The target is an intracellular protease of the PfpI family from Eubacteriales: MRYQGKRVAIIVDTGTHDHEFWFPYYRFLEEGAQVVVAGLESGQVLGEGVNGKDGLPIPVDCKIDELRAEEIDLLFLPGGIYGPLRLRMHQPLIELVRACHARGTLICSICHAPWILISAGLVRGRTIACPPDIAVDIENAGGVPTEEPAVLDKGVLSSVYFGRLPEMFALLNQNWPV

The starting design is a 78-residue minibinder: SKKELLKLVIAILKVFLKLSNDGDSDESLEIFEIALSGANKAKNPEEFVKFVREPFKKFSKHYKPFEEEFEKALKKVQ

A model of the two together, with the target as the first chain:
Amino acid sequence: MRYQGKRVAIIVDTGTHDHEFWFPYYRFLEEGAQVVVAGLESGQVLGEGVNGKDGLPIPVDCKIDELRAEEIDLLFLPGGIYGPLRLRMHQPLIELVRACHARGTLICSICHAPWILISAGLVRGRTIACPPDIAVDIENAGGVPTEEPAVLDKGVLSSVYFGRLPEMFALLNQNWPV
Amino acid sequence: SKKELLKLVIAILKVFLKLSNDGDSDESLEIFEIALSGANKAKNPEEFVKFVREPFKKFSKHYKPFEEEFEKALKKVQ
Repeated sequence: MRYQGKRVAIIVDTGTHDHEFWFPYYRFLEEGAQVVVAGLESGQVLGEGVNGKDGLPIPVDCKIDELRAEEIDLLFLPGGIYGPLRLRMHQPLIELVRACHARGTLICSICHAPWILISAGLVRGRTIACPPDIAVDIENAGGVPTEEPAVLDKGVLSSVYFGRLPEMFALLNQNWPV
Repeated sequence: SKKELLKLVIAILKVFLKLSNDGDSDESLEIFEIALSGANKAKNPEEFVKFVREPFKKFSKHYKPFEEEFEKALKKVQ
């Protein structure tokens, strides 16, 4: 299995985009990864569905502050609107993202998850794939926004939105695991 | 098995991502959501197929081009 023995952490909150959580979740499991889902509290949160509808319940295994960066081989940050908007203000997550990056853990970001990267100080000097509606935020933070389907730049792999998940994982599989 | 279920789920989700054609078809997005719901509820490939087959027939416009790939993926898992 491509990811056999690798530990993946996926960070969620209410308003995490269903497709951007569930596709990676199943994809990592399918290839043999151990996946932990972390949020503000253990239990479950309500995802963001299509066409303005409430999404599916997402099981949350533990709190973000219970994660240790040295036990994470890949940190995956799904999009949505309210999920990333709330998470970017959660200091334990910002500290985790910085610690993971400092030790060379691959950080994956999709859709509006770059708001979290901005809070963590990981945008300056990087090209970040993101939706056009936050391109100005990337520019103001010192990065270069792009609508390329997926980009890997200095340990940050980014993708625009759920429709580009195939390209995101193709790029991931070319570069991880090592 | 659980492994076979995951392989079937991913194969099907990939089909519907391709049907999205840059994510702009409302019907393709809804059928993708149905596939996710089925994946969450099913314990094995047979339960997944039972859950999603009737809803997939309702979206025959978007399901037809890849119906053969769905059945092929099902056979590989079994």

Two binder helices lie across the site. The first meets the target's aromatic F23 and Y26, the charged R27 and E30, and a nonpolar patch of F162, L165 and P166. The second meets the target's D18, H19, W22, V50 and L56, and also reaches Y26. All structures here are computed, so every effect on binding is a prediction and not a measurement.

## Candidate 1: L6M

The binder's L6, early in the first helix, rests against the target's Y26, L29 and E30. Replacing it with methionine is predicted to be damaging, and the starting design remains the running best.

The binder settles into a different pose, with M6 against the target's W22 and L56. Methionine is as nonpolar as leucine but unbranched and more flexible, so it may hold the original arrangement less well.

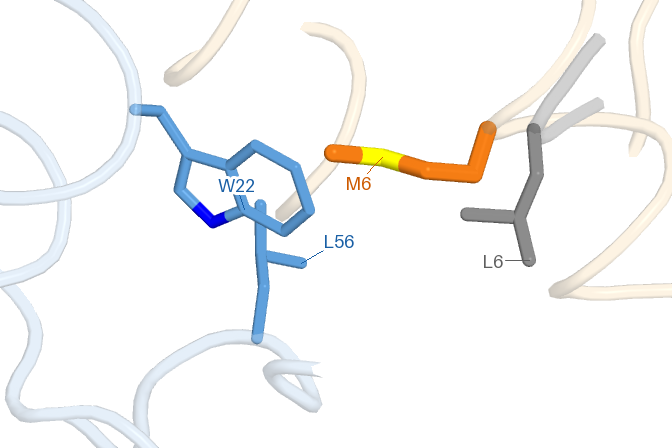
L6M is shown with the target's W22 and L56, the old binder laid onto the new pose; in the close-ups the old side chain is gray, the new one orange and the target's residues blue. Here and below, any dashes link polar atoms that lie close in one sampled model; the description keeps to bonds found in a majority of the models.

## Candidate 2: S37K

In the second helix, the binder's S37 only grazes the target's L56. With lysine there, the candidate scores above the starting design and becomes the running best.

K37 lies against L56, probably using the hydrocarbon stem of its side chain to cover a surface that serine hardly reaches. Hydrogen bonds also appear between the binder's D26 and the target's N51, through backbone, and between the binder's E33 and the target's H19.

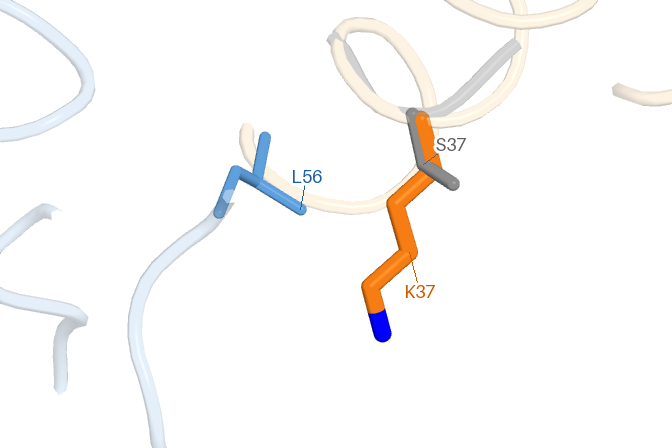
S37K is shown beside the target's L56.

## Candidate 3: F32V + E33T + A39I

The binder's F32 leans on the target's H19, and its A39 on Y26. Its E33 hydrogen bonds to the target's H19, touches L56 and lies against the like-charged D18. The predicted effect is strongly negative, and the running best stands.

No reliable pose emerges, so there are no new contacts to read. All three new residues branch at the beta carbon, which helices tend to disfavor. Losing an aromatic ring and crowding the space beside the target's Y26 could also contribute.

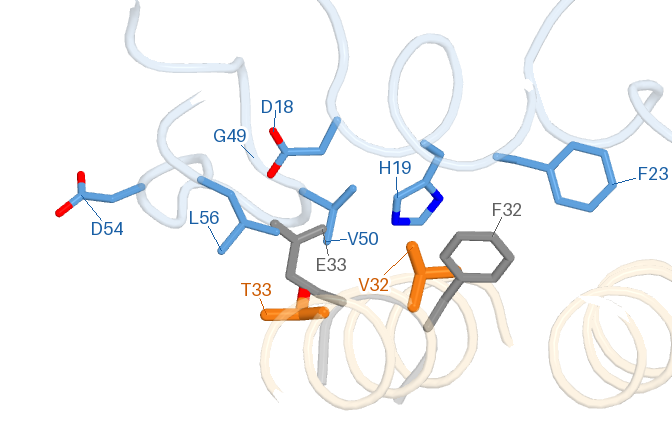
E33T and F32V are laid onto the earlier design's pose, near the target's D18, H19, F23, V50 and L56.

## Candidate 4: I10R + N21S + N40R

The binder's I10 sits among the target's F23, Y26, R27 and E30, while its N21 brushes Y161 and G163. Its N40 touches the target's W22 and hydrogen bonds to Y26. This candidate scores far below the running best and is dropped.

Its placement on the target is too uncertain to interpret. Plausibly, long charged arginines fit poorly beside the aromatic rings, and R10 could be repelled by the target's R27, but no single replacement can be blamed.

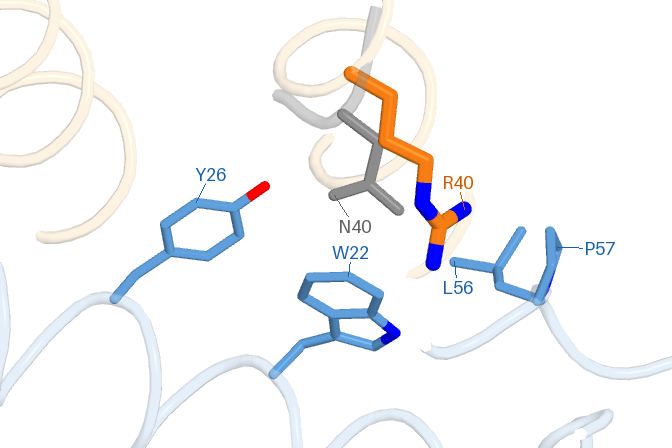
N40R is laid onto the earlier design's pose, with the target's W22, Y26, L56 and P57.

## Candidate 5: D26A + F32A + E33D

The binder's D26 has a backbone hydrogen bond with the target's N51. Its F32 and E33 both meet the target's H19, and E33 also reaches D18 and L56. Shortening all three is predicted to be damaging, so none is kept.

A26 has no stable partner, and A32 scarcely reaches the target's H19. D33 gives up its predecessor's packing and hydrogen bond but stays near the negative charge of the target's D18. The binder's E30 also loses a salt bridge to the target's K53. The likely cost is lost contact with no relief from repulsion.

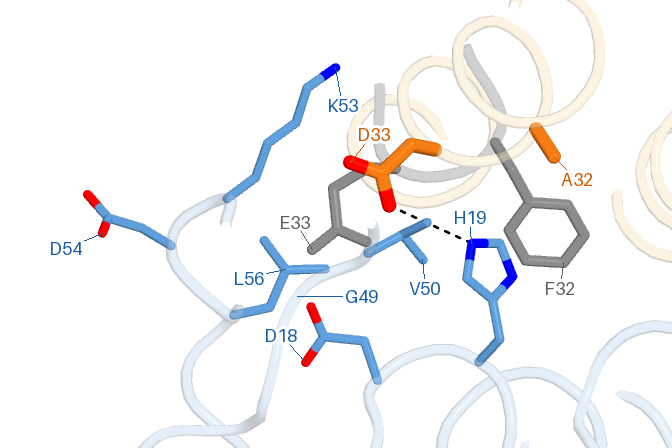
E33D and F32A are shown with target residues including D18, H19, K53 and L56.

## Candidate 6: K3Q + I10V + N21V

Along the first helix, the binder's K3 touches the target's M1, its I10 meets F23, Y26, R27 and E30, and its N21 lies just within reach of Y161 and G163. The combination is predicted to be advantageous and becomes the running best.

Q3 keeps the contact with M1 and adds a hydrogen bond to the backbone of the target's E30. V10 retains the target's Y26, R27 and E30 but leaves F23, and V21 settles on G163. The binder's K7 gains a salt bridge to the target's E30 and its L13 reaches Y26, although its E33 loses the bond to H19. The helix may sit more snugly, but the credit belongs to the set.

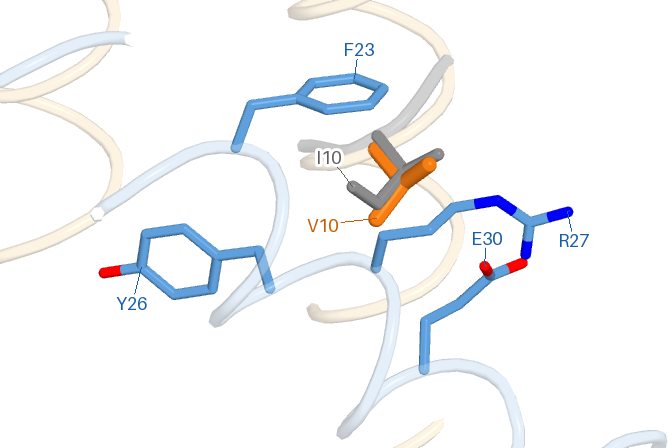
I10V is shown among the target's F23, Y26, R27 and E30.

## Candidate 7: L13V + L17F + A39Y

The binder's L13 covers the target's F23 and Y26, and its L17 covers F162, L165 and P166. Its A39 lies against the target's Y26, with a backbone hydrogen bond between them. Here the predicted effect is severely negative, and the running best is unchanged.

The complex has no dependable pose. Shrinking one nonpolar side chain while enlarging two others may spoil the match in shape, even though the surface stays largely hydrophobic.

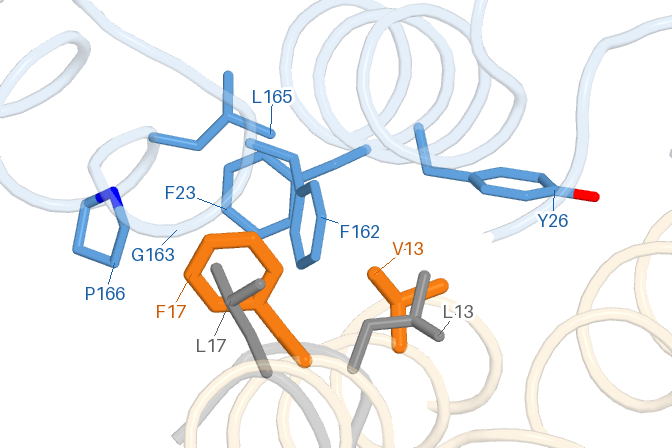
L17F and L13V are shown with the target's F23, Y26, F162, G163, L165 and P166.

## Candidate 8: L36V

The binder's L36 contacts the target's D18, W22 and L56. Valine is predicted to be tolerated, scoring about level with the running best, and is not adopted here.

V36 keeps W22 and L56 but no longer reaches D18. The binder's F32 now touches the target's W22, while the salt bridge from the binder's K7 disappears. Covering the two nonpolar target residues seems to be enough at position 36.

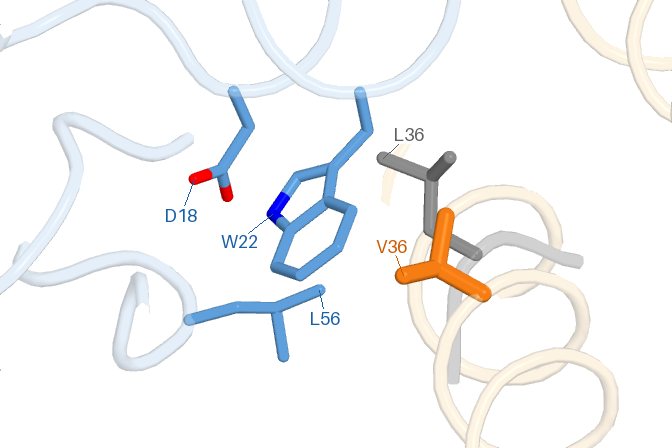
L36V is shown with the target's D18, W22 and L56.

## Candidate 9: V21T

The binder's V21 rests on the target's G163. With threonine the predicted effect is neutral, so valine stays.

T21 makes the same contact, as its similar shape would suggest, and this spot apparently accepts a hydroxyl in place of a methyl. The salt bridge between the binder's K7 and the target's E30 again vanishes without an evident net cost.

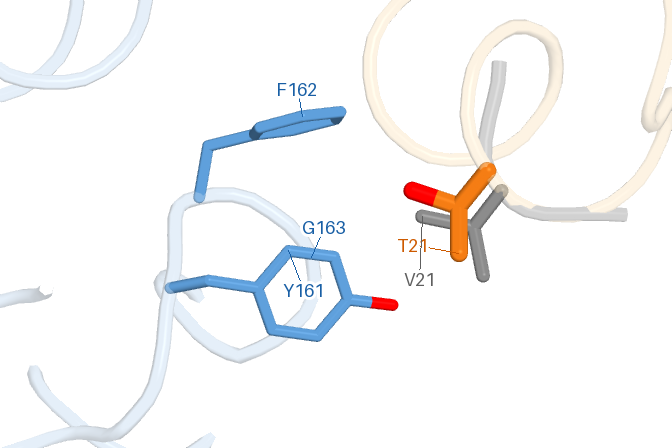
V21T is shown beside the target's Y161, F162 and G163.

## Candidate 10: K7R + E30K + E33A + L36V

The binder's K7 pairs with the target's E30, while the binder's own E30 hydrogen bonds to the target's N51 and pairs with K53. The binder's E33 touches the target's D18 and V50, and its L36 touches D18, W22 and L56. The candidate scores about the same as the running best, which stays in place.

R7 hardly meets the target's E30, and K30 finds no lasting partner. A33 touches the target's L56, and V36 holds W22 and L56. Either the two salt bridges are worth little, or their loss is offset, perhaps by removing the negative charge near the target's D18.

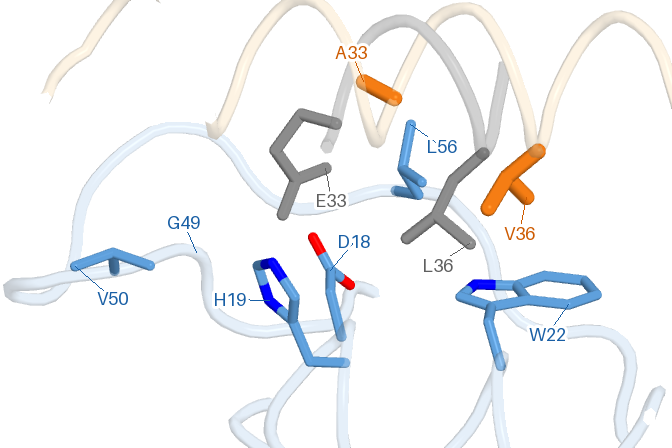
L36V and E33A are shown with target residues including D18, H19, W22 and L56.

## Candidate 11: V10N + D26E + F32L

The binder's V10 nestles against the target's Y26, R27 and E30. Its D26 touches N51 on the target, with a backbone hydrogen bond, and its F32 meets H19. These replacements are predicted to be highly damaging and are discarded.

The pose shifts. N10 hydrogen bonds to the target's E30 and the backbone of Y26, E26 has no steady contact, and L32 moves to the target's W22 and L56. New hydrogen bonds need not be a gain: a polar group must shed water to form them, which may not repay the loss of nonpolar packing.

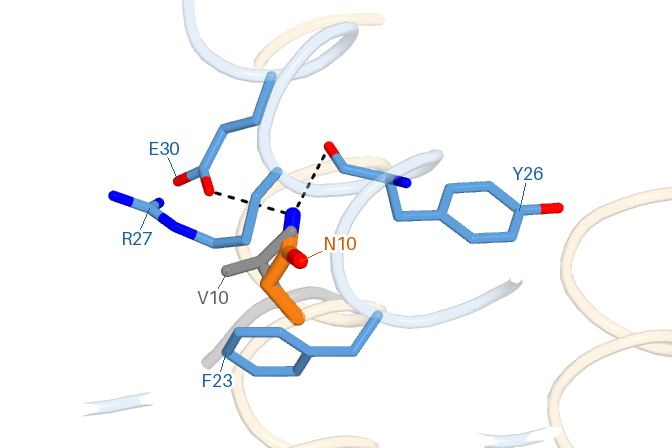
V10N is shown among the target's F23, Y26, R27 and E30.

## Candidate 12: Q3E + E33A + L36I + N40Q

The binder's Q3 touches the target's M1 and bonds to the backbone of the target's E30. The binder's E33 and L36 both adjoin the target's D18, also reaching V50 and W22 with L56, respectively. Its N40 touches the target's W22 and hydrogen bonds to Y26. The set is predicted to be tolerated, with no clear gain, and is not carried forward.

E3 keeps only the target's M1, A33 touches L56, and Q40 barely reaches W22 and Y26. I36 spans the target's W22, Y26 and L56, and the binder's D26 pairs with the target's K53. These gains may balance the lost hydrogen bonds.

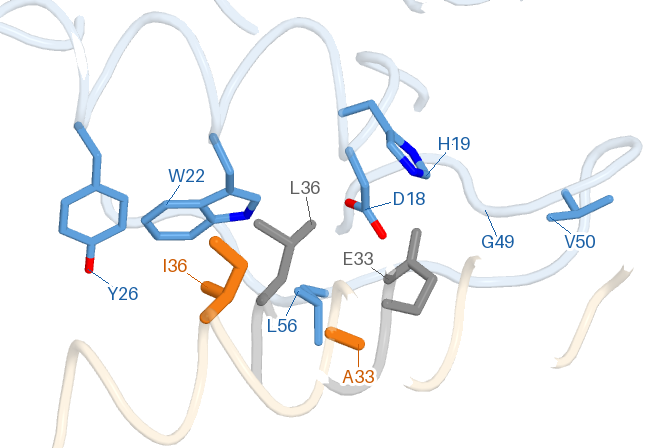
L36I and E33A are shown with target residues including D18, W22, Y26 and L56.

## Candidate 13: L6F + L17F + S20M

The binder's L6 lies on the target's Y26, L29 and E30, its L17 lies on F162, L165 and P166, and its S20 skims F162. The candidate scores below the running best and is set aside.

F6 keeps the same partners, F17 trades the target's F162 for F23, and M20 still only skims F162. Meanwhile the binder's K7, L13 and K14 lose their packing on the target's E30, Y26 and F23, respectively. The bulkier side chains may prop the helix away from the surface.

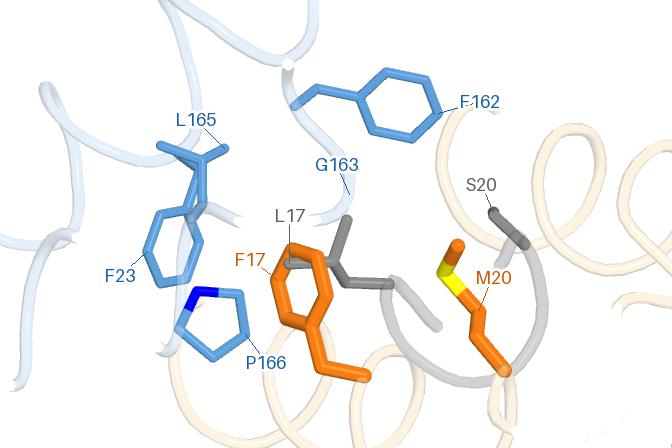
L17F and S20M are shown with the target's F23, F162, G163, L165 and P166.

## Candidate 14: V9I + K14L + L29Y + L36V

The binder's V9 touches the target's Y26, and its K14 lies on F23, close to the like-charged R27. Its L29 meets the target's V50 and F162, and its L36 meets D18, W22 and L56. The predicted effect is positive, making this the running best.

I9 stays on the target's Y26, and L14 covers F23 without bringing a positive charge near R27. Y29 spreads over the target's H19, G49 and V50, while V36 keeps W22 and L56. The binder's L17 and S20 also reach the target's H19, with S20 forming a hydrogen bond. Since L36V alone is neutral, the gain probably involves the other three replacements, whose shares cannot be separated.

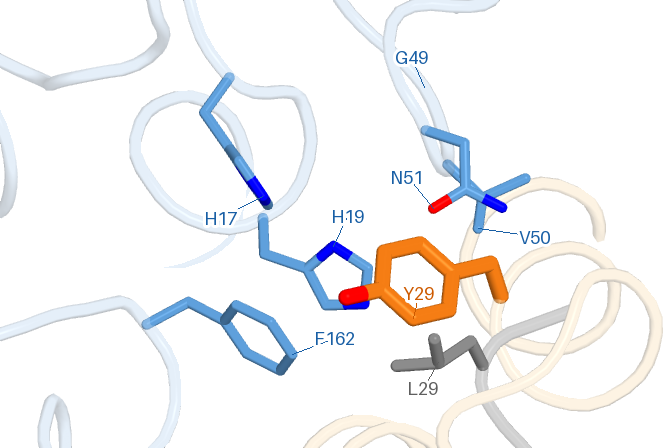
L29Y is shown with the target's H17, H19, G49, V50, N51 and F162.

## Candidate 15: K7A + F32Q + N40L

The binder's K7 now only brushes the target's E30, and its F32 rests on H19 and W22. Its N40 touches the target's W22 and hydrogen bonds with Y26. This candidate scores far below the running best, and its replacements are left behind.

A7 is as marginal a contact as the lysine. Q32 touches and hydrogen bonds to the target's H19 but leaves W22, while L40 barely meets Y26. The binder's A39 also loses its backbone hydrogen bond with that tyrosine. A weaker hold on the target's W22 and Y26 is the likely cause.

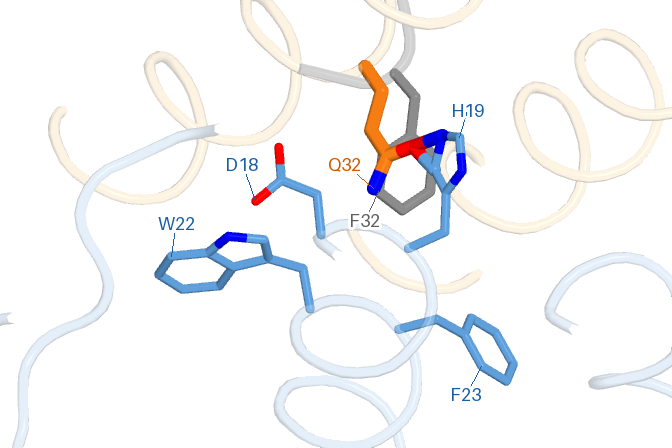
F32Q is shown with the target's D18, H19, W22 and F23.

## The final design

Candidate 14 is the best design overall: SKQELLKLIVAILLVFLKLSVDGDSDESYEIFEIAVKGANKAKNPEEFVKFVREPFKKFSKHYKPFEEEFEKALKKVQ

It carries K3Q + V9I + I10V + K14L + N21V + L29Y + L36V + S37K. It is predicted to score far above the starting design, and its interface is modeled with confidence.

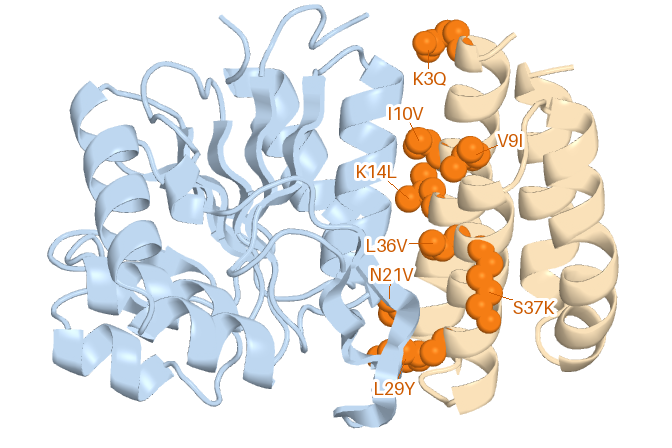
The final complex is shown with the target pale blue, the binder pale orange and the side chains that differ from the start as orange spheres.

## What this target wants

The predictions favor medium-sized aliphatic side chains along the binder's first helix. Positions 6, 9, 10, 13 and 14 cover the target's surface around F23 and Y26, and leucine at 17 spans H19, F162, L165 and P166. At the ends, the best design has glutamine at 3, serine at 20 and valine at 21, where threonine does about as well.

On the second helix, they favor aromatic rings at 29 and 32 against the target's H19, valine, leucine or isoleucine at 36 over W22 and L56, and lysine at 37 on L56. Alanine at 39 and an amide at 40 suit the space beside the target's Y26. The salt bridges from binder positions 7 and 30 appear dispensable, as does the glutamate at 33.

The predictions argue against methionine at binder position 6. With less certainty, because these replacements come in groups, they also disfavor phenylalanine at 6 or 17, polar or charged residues at 10, loss of the ring at 32, bulk at 39, and arginine or leucine at 40.